Side-chain replacements in a nanobody against a Bacillota nucleotidyltransferase domain protein

The target was a nucleotidyltransferase domain-containing protein from Bacillota, possibly one domain of a longer chain. Its site was a largely helical surface, with an adjoining strand and loops, that mixed hydrophobic and charged side chains. The structures and binding effects described here were all computed, so experiments might tell a different story.

Target sequence: MAETVYTKSELIAVLRDFSREFQIPAVYLFGSYARDEATPESDVDIVIDSRNIHGLLKFERARQYLSSRLGKLIDMISMQAIEDEKDFPYRKSFMLSYLKDRVKIDV

Starting nanobody: EVQLVESGGGVVQPGGSLRLSCAASGSISDKYLMAWYRQAPGKQRELVALIDEDGYTLSADSVKGRFTISRVNAKDTVYLQMNSLRPEDTALYYCYMLQEIGDPIYSYWGQGTLVTVSS

Structure prediction before any mutation:
Amino acid sequence: MAETVYTKSELIAVLRDFSREFQIPAVYLFGSYARDEATPESDVDIVIDSRNIHGLLKFERARQYLSSRLGKLIDMISMQAIEDEKDFPYRKSFMLSYLKDRVKIDV
Amino acid sequence: EVQLVESGGGVVQPGGSLRLSCAASGSISDKYLMAWYRQAPGKQRELVALIDEDGYTLSADSVKGRFTISRVNAKDTVYLQMNSLRPEDTALYYCYMLQEIGDPIYSYWGQGTLVTVSS
Repeated sequence: MAETVYTKSELIAVLRDFSREFQIPAVYLFGSYARDEATPESDVDIVIDSRNIHGLLKFERARQYLSSRLGKLIDMISMQAIEDEKDFPYRKSFMLSYLKDRVKIDV
Repeated sequence: EVQLVESGGGVVQPGGSLRLSCAASGSISDKYLMAWYRQAPGKQRELVALIDEDGYTLSADSVKGRFTISRVNAKDTVYLQMNSLRPEDTALYYCYMLQEIGDPIYSYWGQGTLVTVSS
């Protein structure tokens, strides 16, 4: 049973290993973990630069790898998708919250 | 934008069968992967099966030989045929999709359909 609430330091360590494993040049944490509001039931929410992840199976395997390491559901969003949709009306609320709250992981 | 609609969940006795379906609608590319995840009470959401853009399939060891993911001629709908169901298969089953439009990769979750296996 995953009752853990990780600290940002703990997440940073795991996210650095993840970044090296999948050659991810940039990772941003957002959501409840970035706001210091996480509970044991919280997902880990990240945006990744997916330029070096080729193919949909590899993207899914990367998400599963991280999920397995943390024992948490990972909401993983491609930075490229955010850039493509950043000006869409339905994305305004998400973009404001994400840009306000995000934490860049030094990878 | 993409919407995923699951159907086919229900209550079934041990040893029974169910077929789940997930229809994707909206802006669907020709490069997508679809998967079924499940989450039982108190457990982590776990992959059940996936089918990628080339038709490659993968299933969790716990369901191997009992569950089959498939995609028919209409590539925007996937099925999960669940045979020899057991009480531990009781869970909320989620449809999941990744698609590639140009370089960007987009992900989507459905709302889930409940499967209950009870004696």

Residues are numbered sequentially along each chain, without an antibody numbering scheme. Each candidate was made from the running best, initially the starting nanobody, and compared with it. All replacements were in the nanobody.

1. Ser107Ala, in CDR3, was predicted to be neutral. The serine had only grazed target Met76, and the alanine made no lasting contact. Elsewhere, binder Glu53 gained a hydrogen bond to the backbone of target Leu56, while binder Tyr106 lost one to target Asp84. The serine hydroxyl seemed to contribute little, and the starting design remained the running best.

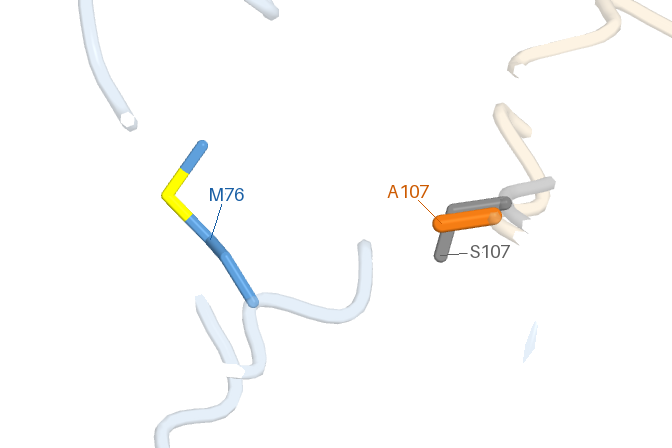
Ser107Ala beside target Met76, with the old side chain in gray, the new one in orange and target residues in blue. Here and below, any dashes link polar atoms that lie close in one sampled model; the description keeps to bonds found in a majority of the models.

2. With Tyr32Arg in CDR1 and Tyr96Asn at the base of CDR3, the nanobody was predicted to bind more weakly. Position 32 just brushed target Leu56 with either side chain. Tyr96 had lain against target Glu60 and Arg63 and hydrogen-bonded to both, whereas the shorter asparagine kept only a bond to Arg63. Losing the ring was the likelier cause, although the replacements were not separated. Neither was kept.

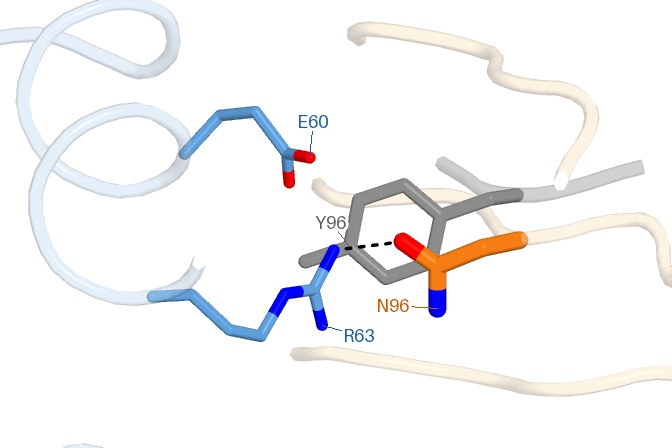
Tyr96Asn with target Glu60 and Arg63.

3. Leu50Ser in CDR2, combined with Tyr96Asn, had a strongly negative predicted effect and was discarded. The complex could not be modelled reliably, so the new contacts were unknown. Leu50 had rested on target Leu57, a hydrophobic contact that a small polar serine would struggle to supply. Since Asn96 had done less harm in candidate 2, losing the leucine probably added to the damage.

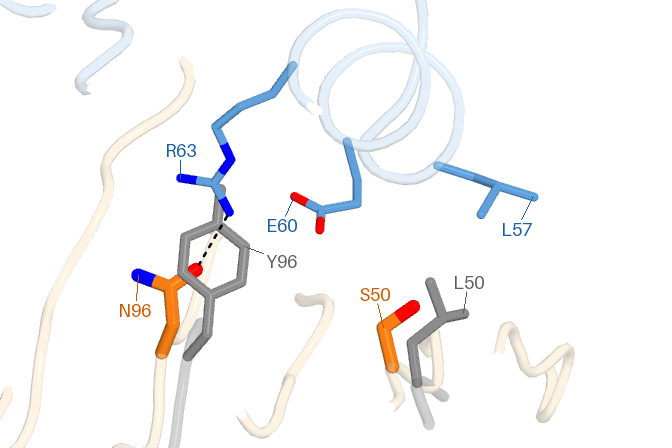
Tyr96Asn and Leu50Ser with target Leu57, Glu60 and Arg63.

4. Glu53Ser, in CDR2, left predicted binding essentially unchanged. The glutamate had leaned on target Leu56, and the serine made no persistent contact. Binder Glu100 moved against that leucine, which may have compensated, and binder Glu1 stopped packing against target Tyr90. The running best stayed as it was.

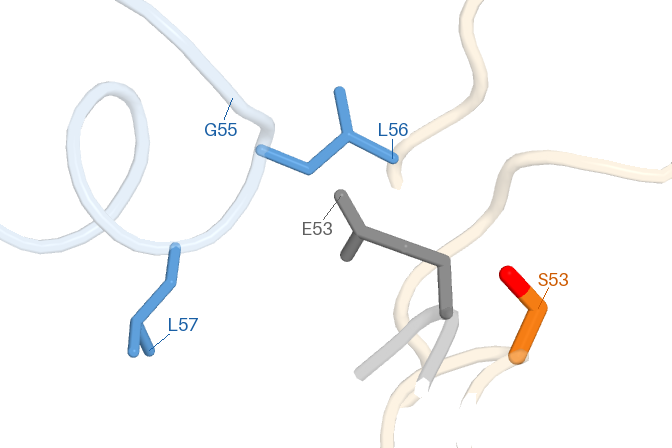
Glu53Ser near target Gly55, Leu56 and Leu57.

5. The CDR3 pair Tyr96Lys and Leu98Tyr was predicted to be deleterious. Lysine held none of the contacts of Tyr96 with target Glu60 and Arg63. Leu98 had nestled against target Leu56, Phe59 and Glu60, but the tyrosine replacing it engaged only Glu60, through packing and a hydrogen bond. The nanobody also settled into a different position. A new polar contact apparently could not repay the lost packing, and the pair was dropped.

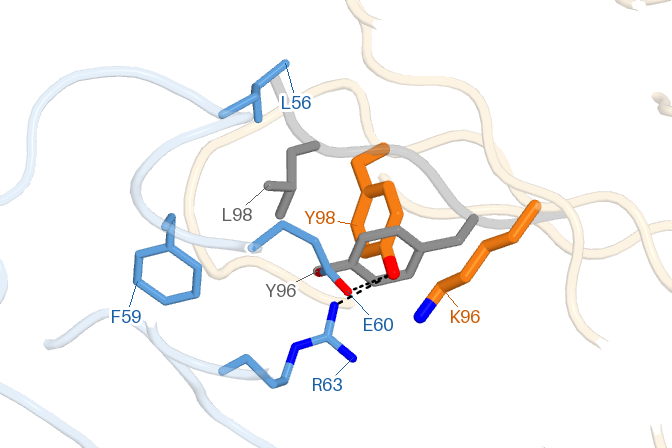
Leu98Tyr and Tyr96Lys with target Leu56, Phe59, Glu60 and Arg63.

6. Tyr106Arg, in CDR3, was predicted to bind more tightly and became the running best. The arginine's own contacts did not explain this: it gave up the tyrosine's packing against target Ala81 and Glu85 and its hydrogen bond to Asp84, and sat near the similarly charged target Arg91. The benefit may have been indirect. Binder Ile105 gained a main-chain hydrogen bond with Ser78 on the target's strand, and binder Glu1 moved away from the repelling target Glu85, though it also lost its hold on Tyr90.

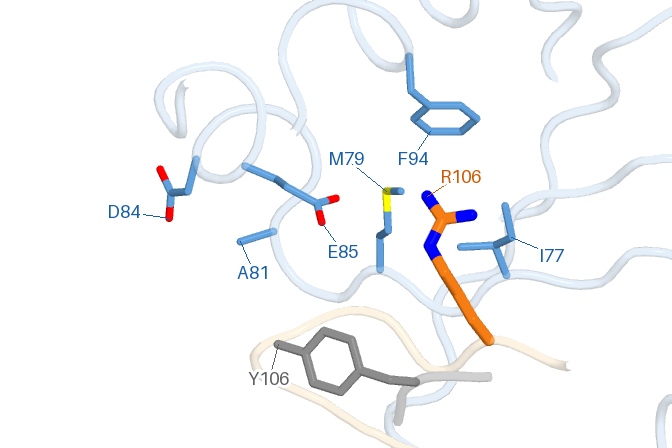
Tyr106Arg among target Ile77, Met79, Ala81, Asp84, Glu85 and Phe94.

7. For Leu33Tyr in CDR1 with Leu58Tyr in CDR2, the predicted effect was strongly negative. Tyr33 retained the leucine's contacts with target Leu56 and Leu57 and also reached Glu60, while Tyr58 lost a faint contact with target Arg61. Binder Arg106 gained a salt bridge to target Asp84, but binder Leu50 and Tyr56 both came away from target Leu57, and the main-chain bond to Ser78 disappeared. The larger ring at 33 may have crowded out its neighbors. The pair was not carried forward.

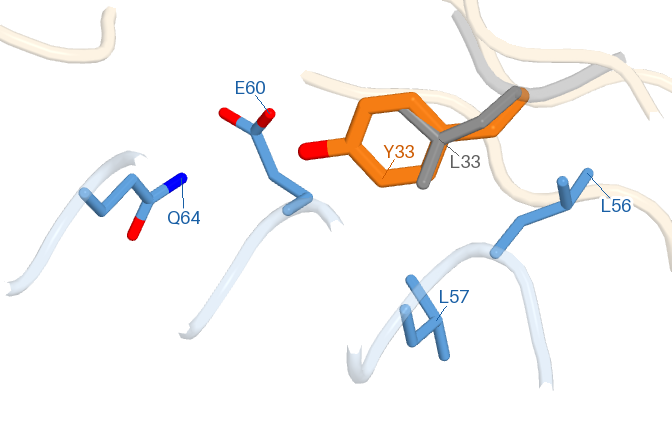
Leu33Tyr with target Leu56, Leu57, Glu60 and Gln64.

8. Ile105Thr, in CDR3, was predicted to be neutral, leaving the running best in place. Isoleucine had touched target Leu56, Phe59 and Ser78 and made the main-chain bond with Ser78. Threonine kept only the Phe59 contact, while binder Leu33 gained one with target Glu60. A fully hydrophobic side chain thus seemed dispensable at 105.

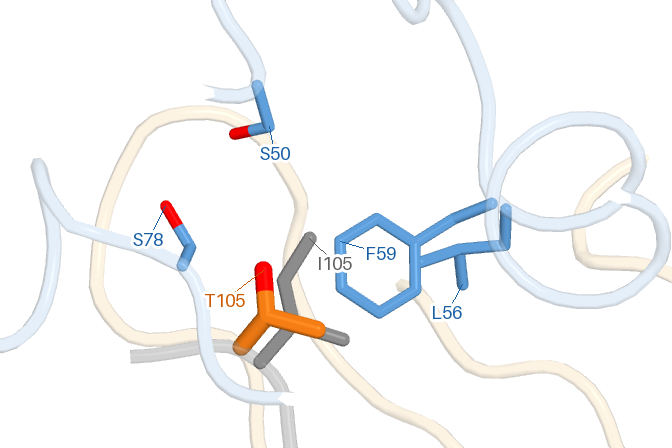
Ile105Thr with target Ser50, Leu56, Phe59 and Ser78.

9. Tyr56His in CDR2 together with Tyr96Asp was predicted to bind far more weakly and was rejected. No dependable binding arrangement emerged. Binder Tyr56 had covered target Leu57, for which histidine offers a smaller, more polar ring. Aspartate at 96 would remove the other tyrosine's ring and could bring a negative charge near target Glu60. Either might have contributed.

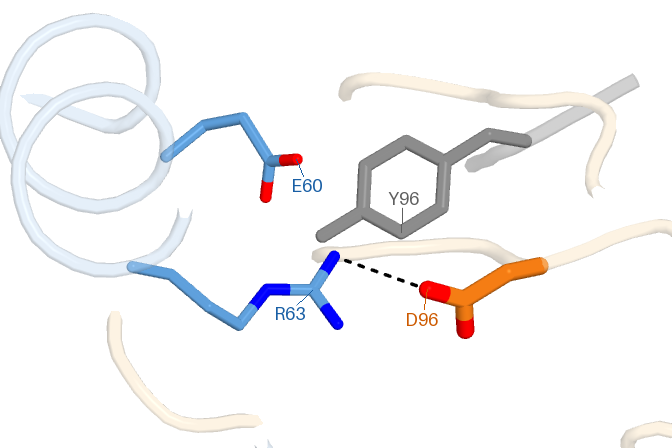
Tyr96Asp with target Glu60 and Arg63.

10. Tyr96Trp on its own was predicted to be strongly deleterious and was not kept. Tryptophan still lay against target Glu60, but lost the packing with Arg63 and the hydrogen bonds to both. Binder Glu53 also left target Leu56. This isolated replacement suggested that an aromatic ring was not enough, and that tyrosine's particular shape and hydroxyl suited the charged pair.

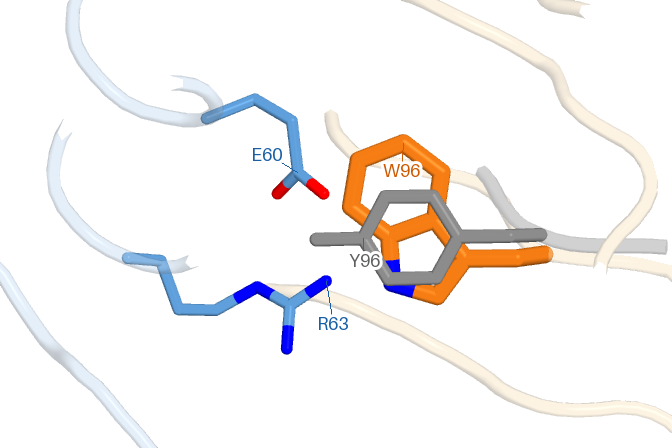
Tyr96Trp with target Glu60 and Arg63.

11. Pro104Ala and Ile105Thr, adjacent in CDR3, had a positive predicted effect, and both entered the running best. The proline had been resting on target Met79, whereas alanine sat against Gln80 and Ala81. Thr105 kept the contact with target Phe59 and the main-chain pairing with Ser78, and added further backbone hydrogen bonding to that serine. Binder Arg106 now lay against target Glu85. Because Ile105Thr alone had been neutral, the gain appeared to need Ala104, perhaps because removing proline's constraint let the loop fit the strand better. Alanine was not tested without the threonine.

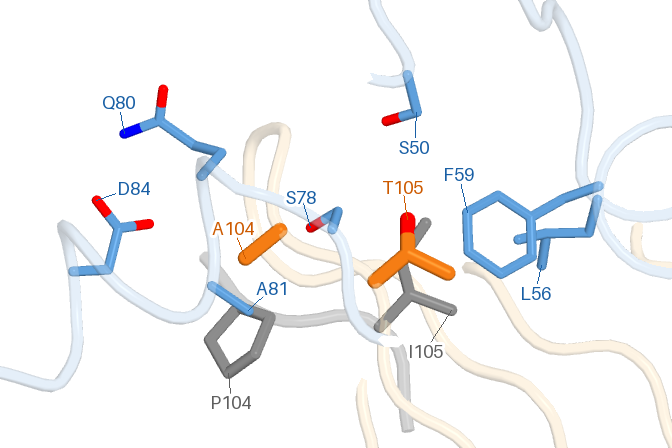
Ile105Thr and Pro104Ala with target Phe59, Ser78, Gln80, Ala81 and nearby residues.

12. Tyr96Ser with Arg106Asn was predicted to bind much more weakly, so the running best stood. The model gave no trustworthy placement for this candidate. Arg106 had by then been packing against target Ile77 and Glu85 and forming a salt bridge with the latter, which a neutral asparagine cannot do. Serine was probably too short to replace Tyr96 at target Glu60 and Arg63. The loss could not be divided between them.

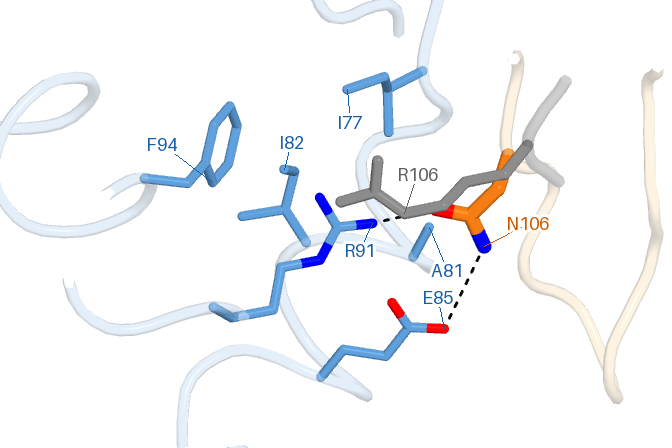
Arg106Asn among target Ile77, Ala81, Ile82, Glu85, Arg91 and Phe94.

13. Leu33Val plus Tyr96His was likewise predicted to be strongly deleterious and was set aside. With the binding arrangement uncertain, only the old contacts offered clues. Valine has less reach than the leucine that had touched target Leu56 and Leu57, and histidine lacks the length and hydroxyl of the tyrosine that had engaged target Glu60 and Arg63.

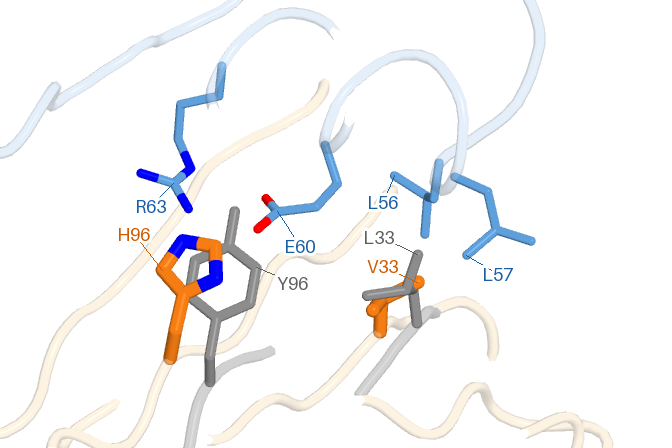
Leu33Val and Tyr96His with target Leu56, Leu57, Glu60 and Arg63.

14. The predicted effect of Ala104Val with Thr105Phe was strongly negative, and neither was retained. Valine met target Gln80 and Ala81 as alanine had. Phenylalanine spread across target Ser50, Gly55, Leu56, Phe59 and Ser78, but the main-chain pairing with Ser78 was lost, although a backbone hydrogen bond to that residue survived. Binder Glu53 also let go of target Leu56, and binder Asp103 of target Gln80. The added bulk probably disturbed the loop's fit despite touching more of the target.

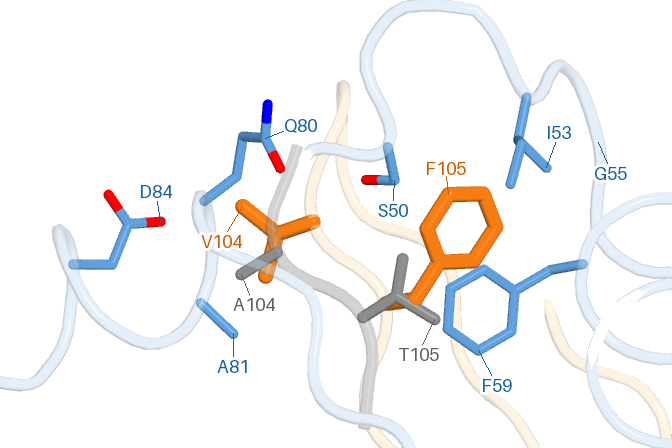
Thr105Phe and Ala104Val with target Ser50, Gly55, Phe59, Gln80, Ala81 and nearby residues.

15. Leu58Glu in CDR2 with Glu100Gln in CDR3 was predicted to be beneficial and became the running best. Where leucine had only skimmed target Arg61, glutamate formed a salt bridge with it. Gln100 settled against target Leu56, which Glu100 had scarcely reached, and an uncharged amide is plausibly easier to place beside a hydrophobic residue. Both changes made chemical sense, but neither was tested alone.

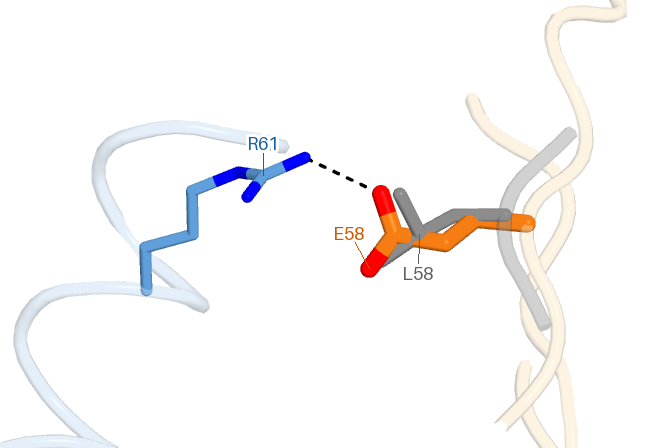
Leu58Glu with target Arg61.

16. With Leu50Glu and Tyr96Leu, the nanobody was predicted to bind far more weakly, and the pair was discarded. The complex again could not be placed with confidence. Glutamate would put a charge where Leu50 had met the hydrophobic target Leu57, and a leucine side chain at 96 could not hydrogen-bond to target Glu60 or Arg63.

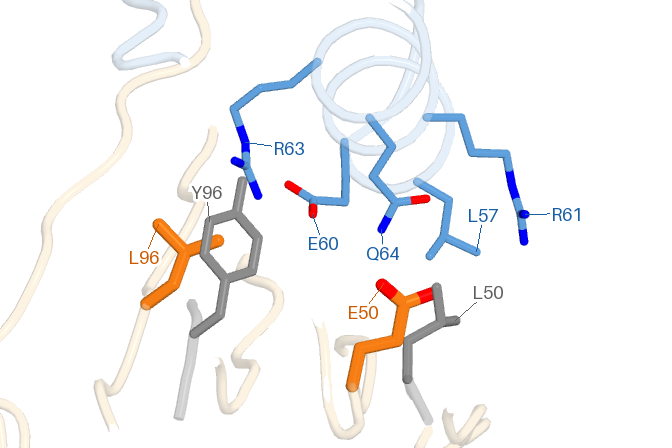
Tyr96Leu and Leu50Glu with target Leu57, Glu60, Arg61, Arg63 and Gln64.

17. Gln99Met, in CDR3, was predicted to be neutral and was not adopted. Glutamine had made only a glancing contact with target Leu56, and methionine made no consistent one, so this side chain seemed to lie outside the working interface.

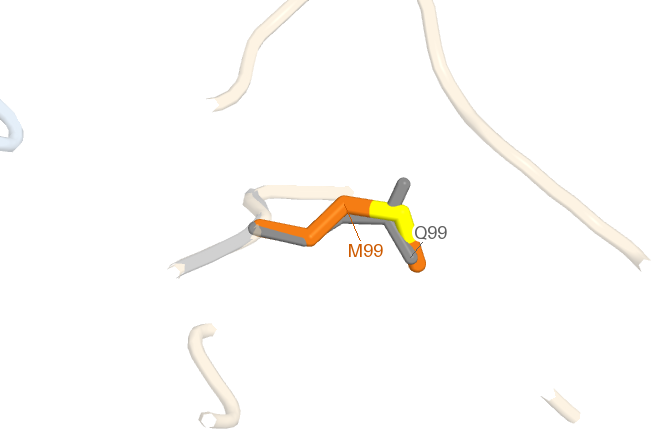
Gln99Met, with no target residue near enough to be drawn.

The overall best was candidate 15, carrying Leu58Glu, Glu100Gln, Pro104Ala, Ile105Thr and Tyr106Arg. It was predicted to bind far more tightly than the starting nanobody, with a confidently modelled interface.

Final nanobody: EVQLVESGGGVVQPGGSLRLSCAASGSISDKYLMAWYRQAPGKQRELVALIDEDGYTESADSVKGRFTISRVNAKDTVYLQMNSLRPEDTALYYCYMLQQIGDATRSYWGQGTLVTVSS

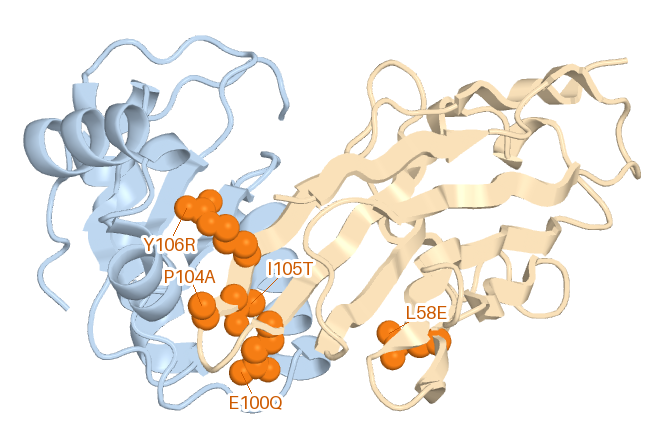
The whole final complex, with the target in pale blue, the binder in pale orange and side chains that differ from the start as orange spheres.

For this target, the predictions favored above all a tyrosine at binder position 96, engaging target Glu60 and Arg63. Every candidate that replaced it fared worse, although only tryptophan was tested alone. Framework Tyr37 hydrogen-bonded to the same pair and to target Gln64, but was never varied. They also favored keeping binder Leu33, Leu50, Tyr56 and Leu98 as hydrophobic cover for target Leu56, Leu57 and Phe59, on evidence from paired replacements.

Along CDR3, the predictions favored compact Ala104 and Thr105, with the backbone bonded to target Ser78, followed by Arg106, which ended up in a salt bridge with target Glu85 despite lying near Arg91. At the edges, they favored the combination of an acidic residue at 58 facing target Arg61 and a neutral glutamine at 100 beside target Leu56. Binder positions 53, 99 and 107 tolerated the single replacements tried. The changes to avoid, by these predictions, were losing Tyr96, putting polar or charged side chains against target Leu57, and adding bulk around binder positions 33, 104 and 105 at the expense of the backbone pairing with target Ser78.